# Mutating a minibinder against acylphosphatase

The target is an acylphosphatase from Gammaproteobacteria.

Target sequence: MVRRREWRVCGRVQGVWFRGATRQQGRRLGVSGVARNRVDGSVQVIAEGSDEALQKLAQWLQVGPEHARVDSVVDIDPPSGETLDDGFYVA

Starting binder: SEFLSLIEYGIRQIVENPDQEFEADDFAPDWTEEQFRILFDQMERAIRAARGRARAALERALREAREEQERQRRRRQ

Predicted starting complex, target first:
């Protein structure tokens, strides 16, 4: 069953390849979605996939890539309703 | 240094994922002129060593980095 989830990732998460690393994880997990820098310094992640894949993605977002410092990952409920193309993208 | 490690990590991501879309602010948008000089030098070295799609991806990334430097210069003036 395909589900949609959204997170706001806060910390030192811009300028450290966070969005590219998130795309990599999304593709490995078979998750469609987007990672987007926001003006407040956070990264918005919207994803669609199985419950298991989304749970694994959420777990990875708590850590991020080597040079990131993730302070929090906040679930956004309900998730934004924007149309997602197949695959995982950086925006 | 942490800065050089970040550059090396970024170059590796580009080389390993040549079709990956990226944005200029993946490079830390508030870099100094010296940091940009180091970045350009490292990317140019990587381009000389690369072939095919990886080389093309590095060339695109270098253009984006130069454009970001210009945007930052305009913002500071």
């Amino acid at each position: 069953m395909v589900r949609r989830r959204e997170w706001r990732v806060c910390g030192r998460v811009q300028g450290v390849w966070f969005r590219g690393a998130t795309r990599q994880q999304g593709r490995r997990l078979g998750v469609s979605g987007v990672a987007r820098n926001r003006v407040d310094g956070s990264v918005q992640v919207i994803a669609e996939g199985s419950d298991e894949a989304l749970q694994k993605l959420a777990q990875w977002l708590q850590v991020g890539p080597e040079h990131a410092r993730v302070d929090s990952v906040v679930d956004i409920d309900p998730p934004s309703g924007e149309t997602l193309d197949d695959g995982f993208y950086v925006a | 240094s942490e800065f050089l490690s970040l550059i090396e990590y970024g170059i590796r991501q580009i080389v390993e994922n040549p079709d990956q879309e990226f944005e200029a602010d993946d490079f830390a948008p508030d870099w100094t002129e010296e940091q940009f000089r180091i970045l350009f030098d490292q990317m140019e070295r990587a381009i000389r060593a690369a072939r095919g799609r990886a080389r093309a991806a590095l060339e695109r990334a270098l253009r984006e980095a130069r454009e970001e430097q210009e945007r930052q210069r305009r913002r500071r003036q």

All structures and outcomes here are computed predictions, not laboratory measurements.

## 1. Y9L and E21D

I'm tempted to drop the variant with Y9L and E21D. Would I miss a better predicted binder?

No, predicted binding declines, and the starting design remains the running best. Y9, in the binder's first helix, rests against target W17 and P65, while loop residue E21 only grazes target R23 and V90. The variant cannot be placed reliably on the target. Losing the aromatic ring may be the cause, but neither mutation is tested alone.

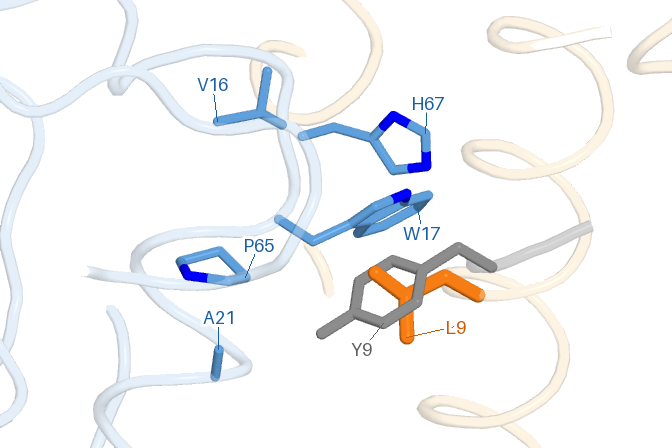
Y9L near target V16, W17, A21, P65 and H67, with the old side chain gray, the new one orange and target residues blue. These views use one predicted model apiece and draw its polar contacts as dashes; the discussion ignores those that don't recur across predictions.

## 2. Q20E

Would the Q20E variant be predicted to bind less well than the running best?

No, about as well, so it is not kept. Binder Q20 lies in the loop against target R23. Glutamate keeps that contact and adds salt bridges to target R23 and R27, perhaps gaining little because exposed charges are already well solvated.

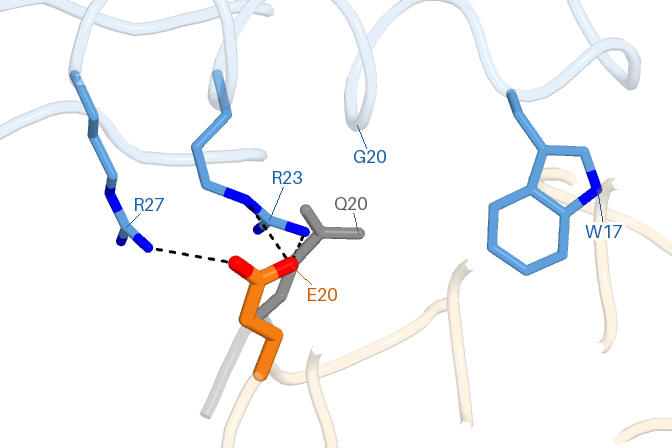
Q20E with target W17, G20, R23 and R27.

## 3. G10V and E67R

May I ask whether G10V with E67R is bad news for predicted binding?

No, it's very good news, and both are carried forward. In the first helix, G10 hardly reaches target W17, whereas valine settles against its ring. Binder S5 and the L6 backbone also gain hydrogen bonds to target H67, and Y9 meets target E66. Position 67, in the binder's third helix, has no lasting target contact before or after. Valine filling a gap is the likelier explanation, though it is not isolated.

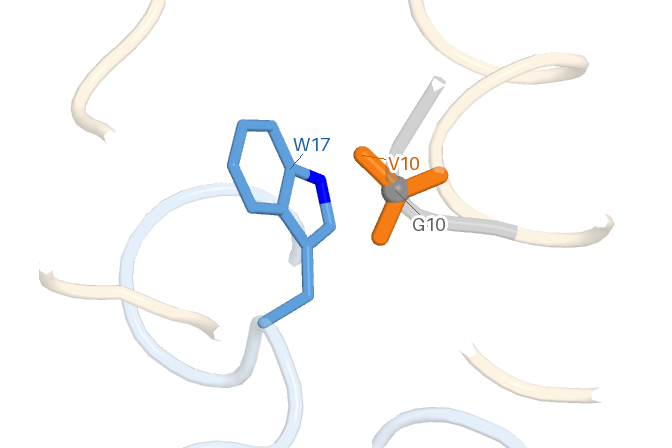
G10V beside target W17.

## 4. Q20E

What happens to predicted affinity when Q20E is introduced into the new running best?

It falls sharply, and the mutation is discarded. Binder Q20 now leans on target Q24, while glutamate only brushes that area and forms no salt bridge. The binder also loses the S5 hydrogen bond to target H67, the V10 contact with target W17 and the E23 salt bridge to target R23. A mutation's effect can evidently depend on the surrounding sequence.

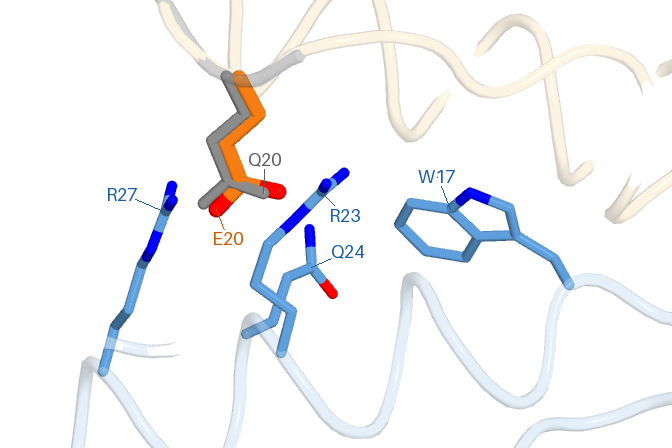
Q20E with target W17, R23, Q24 and R27.

## 5. D26Y

If I drop D26Y from the panel, am I passing up a better predicted binder?

No, drop it; predicted binding is far weaker. Binder loop residue D26 forms a salt bridge with target R19 and hydrogen bonds to the backbone of target V16, W17, R19 and G20. Tyrosine touches target W17, G20 and V90 and hydrogen bonds to target R23, but gives up that network. A small carboxylate probably suits this cradle of backbone groups as a bulky ring cannot.

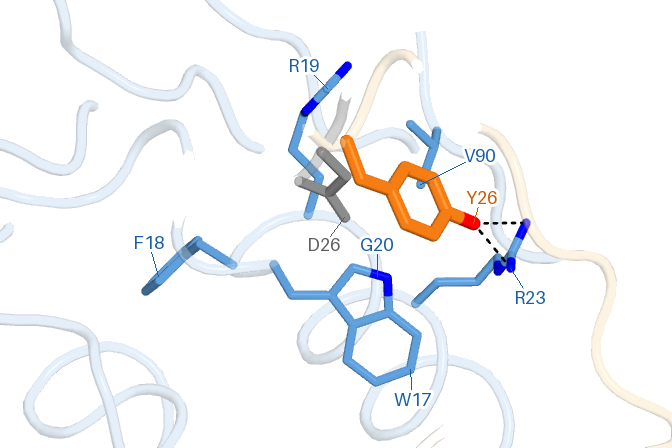
D26Y among target W17, F18, R19, G20, R23 and V90.

## 6. F27I

Would F27I be expected to bind less well than the running best?

No, it is predicted to bind better and is carried forward. Both side chains sit against target W17 from the binder's loop, so the contacts don't explain the gain. Isoleucine may simply fit the space better while remaining hydrophobic.

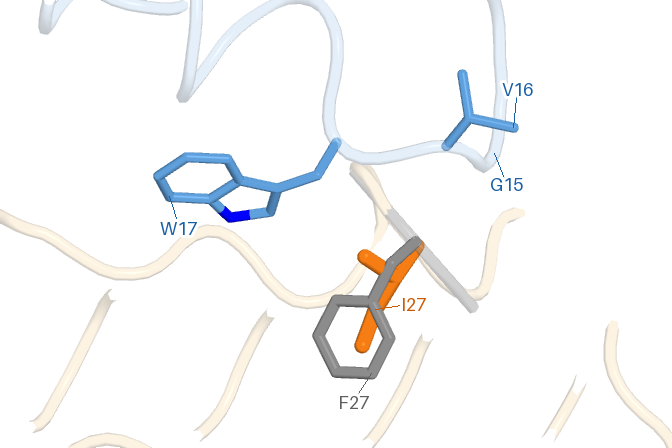
F27I with target G15, V16 and W17.

## 7. P29V

Is P29V bad news for the binder's predicted affinity?

No, it's good news, and the variant becomes the running best. Proline and valine both lie against target G15, and the binder's D25 backbone gains a hydrogen bond to target R19. Removing proline's rigid ring may let the binder's loop settle while keeping a small nonpolar contact.

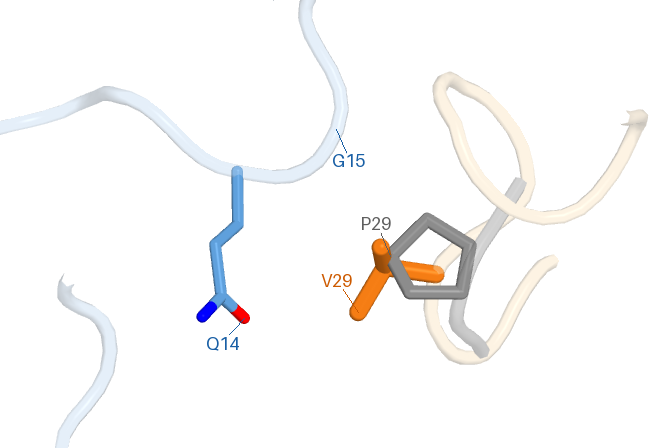
P29V next to target Q14 and G15.

## 8. D25W

What does D25W do to predicted affinity?

It falls steeply, so D25 stays. Tryptophan keeps this loop position's backbone hydrogen bond to target R19 and spreads over target R19, V90 and A91, but cannot form aspartate's salt bridge. Binder D26 also loses its backbone hydrogen bonds to target V16 and W17, and binder E21 no longer rests on target R23. The added surface apparently cannot repay a disturbed loop.

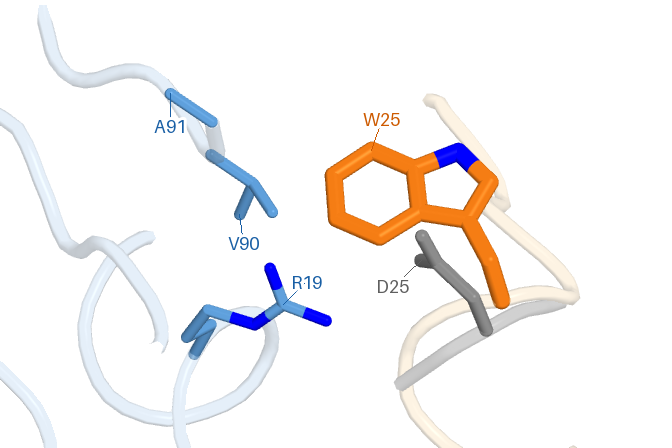
D25W with target R19, V90 and A91.

## 9. Q20E and E23V

I'm inclined to drop the variant combining Q20E and E23V. Would I lose a better binder in the predictions?

No, it is predicted to bind about the same and is not kept. In the binder's loop, position 20 goes from glancing contacts to a salt bridge with target R23. Binder E23 and E21 lose theirs to that arginine, although V23 still touches target V90. The binder's R12 also loses its bridge to target E66, while D26 gains a hydrogen bond to the target F18 backbone. Gains and losses may roughly cancel.

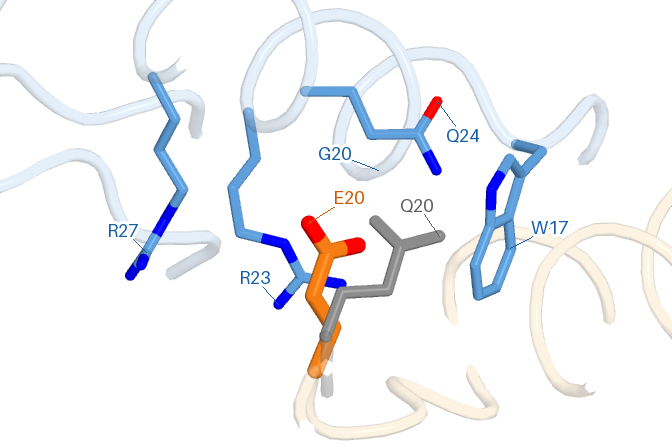
Q20E with target W17, G20, R23, Q24 and R27.

## 10. F22Y and I27W

Would a variant with F22Y and I27W be predicted to bind less well than the running best?

Yes, much less well, and neither is kept. Binder F22 only skims target W17, whereas tyrosine presses against it. Position 27 contacts W17 as either residue. The contacts don't explain the loss; crowding by two enlarged loop residues is plausible, but neither can be blamed alone.

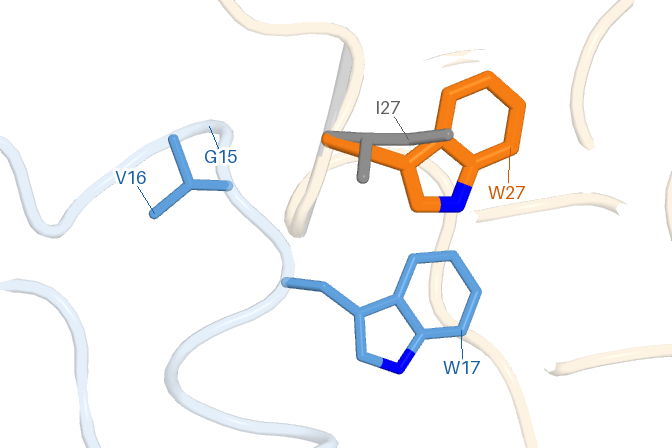
I27W with target G15, V16 and W17.

## 11. Q13L and V29N

May I ask whether Q13L with V29N is bad news for modelled binding?

Yes, very bad news, so both are left behind. Leucine turns a faint contact between the first helix and target W17 into a firm one, but polar N29 loses valine's close fit to target G15. Binder S5, L6 and V10 also stop nestling against target H67, V16 and W17, respectively. Either mutation could be unseating the helix.

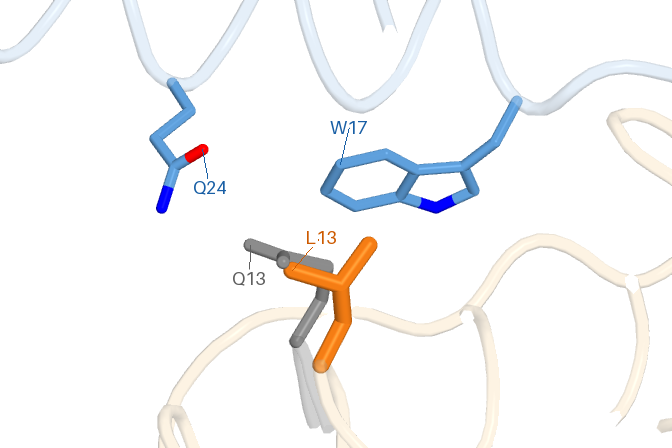
Q13L with target W17 and Q24.

## 12. I27A

What happens to predicted affinity when I27A is introduced?

It falls, and isoleucine stays. Alanine scarcely reaches target W17, and binder E21 stops resting on target R23, although binder D26 gains a hydrogen bond to the target F18 backbone. Position 27 seems to favor a medium-sized hydrophobe: isoleucine beats both alanine and phenylalanine, and the tryptophan variant also fares poorly.

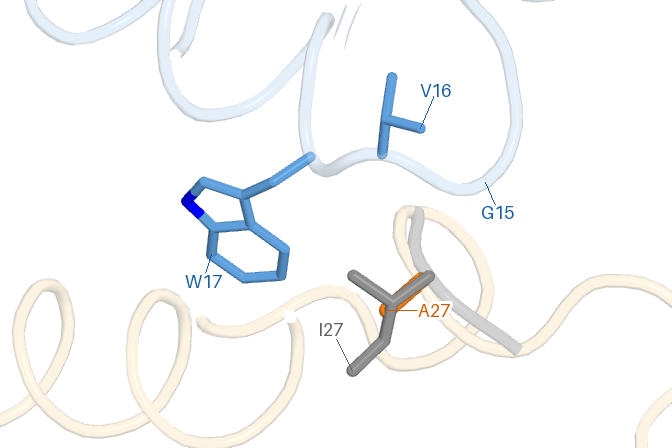
I27A with target G15, V16 and W17.

## 13. N17Q

Would dropping N17Q from the panel mean missing a better predicted binder?

No, predicted binding is about the same, and the running best stands. The longer glutamine reaches from the binder's loop to target Q24, which asparagine only grazes. Meanwhile binder R12 loses its salt bridge to target E66, possibly offsetting that gain.

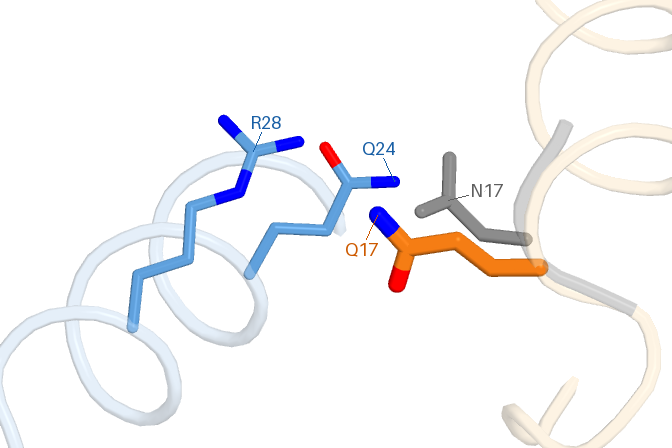
N17Q near target Q24 and R28.

## 14. Q13E

Would the Q13E variant be expected to bind less well than the running best?

No, about as well, and it is not adopted. Q13, in the first helix, lies just within reach of target W17 and Q24. Glutamate hydrogen bonds to Q24, but that may be little better than bonding to water.

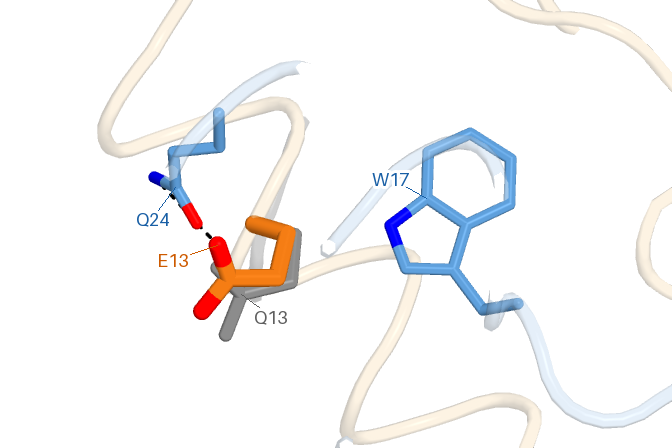
Q13E with target W17 and Q24.

## 15. L6S

Is L6S bad news for predicted binding?

Yes, it's bad news, so leucine stays. From the first helix, L6 covers target V16 and H67, and its backbone hydrogen bonds to H67. Serine still touches H67 but loses the rest, and binder S5 lets go of H67. A new backbone hydrogen bond between binder D26 and target G15 does not compensate. Serine is probably too small and polar for this patch.

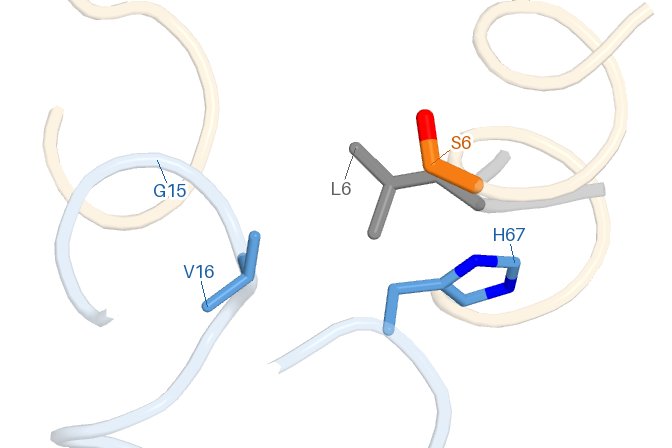
L6S with target G15, V16 and H67.

## 16. E21I and E23L

What happens to predicted affinity when E21I and E23L are introduced together?

It drops sharply, and neither is kept. Binder E21 forms salt bridges with target R23 and R27, while isoleucine makes no lasting contact. L23 still meets target V90 but loses glutamate's bridge to target R23, and the binder's D25 backbone loses its hydrogen bond to target R19. Variant 9 tolerates a hydrophobe at position 23 while carrying other glutamates nearby, so removing both loop charges without replacement may be the problem.

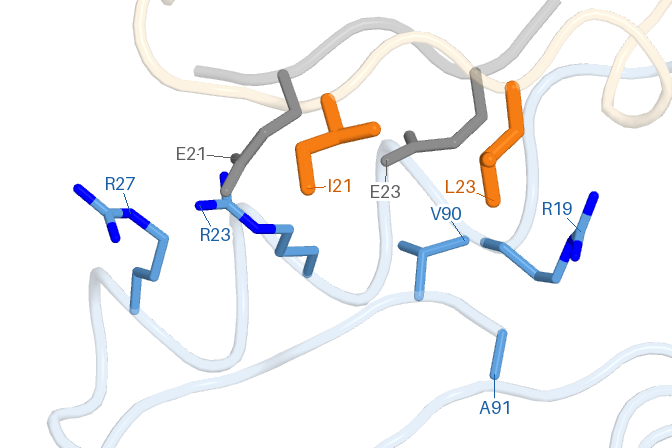
E21I and E23L with target R19, R23, R27, V90 and A91.

## What does this target want from a binder?

The best design overall is variant 7, carrying G10V, F27I, P29V and E67R. It is predicted to bind far better than the start, with a confidently modelled interface.

Final binder: SEFLSLIEYVIRQIVENPDQEFEADDIAVDWTEEQFRILFDQMERAIRAARGRARAALERALREARREQERQRRRRQ

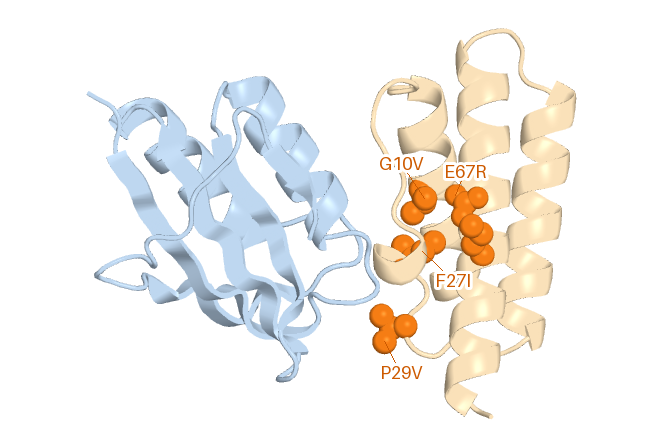
The final complex, with the target pale blue, the binder pale orange and side chains that differ from the start as orange spheres.

The predictions favor close hydrophobic packing around target W17, supplied by the binder's aromatic Y9, small branched V10 and medium-sized I27. They also favor leucine at binder position 6, against target V16 and H67, and valine at 29, against target G15. Binder S5 adds a hydrogen bond to target H67.

Along the target's arginine-rich helix, they favor an acidic binder loop. D26 grips the target backbone and joins D25 in pairing with target R19, while E21 and E23 face target R23, with E21 also reaching target R27.

The predictions argue against bulky aromatics at binder positions 25 to 27, shrinking L6 or I27, and making both E21 and E23 hydrophobic. New contacts from binder positions 13, 17 and 20 bring no predicted gain, and Q20E can be costly in some sequences.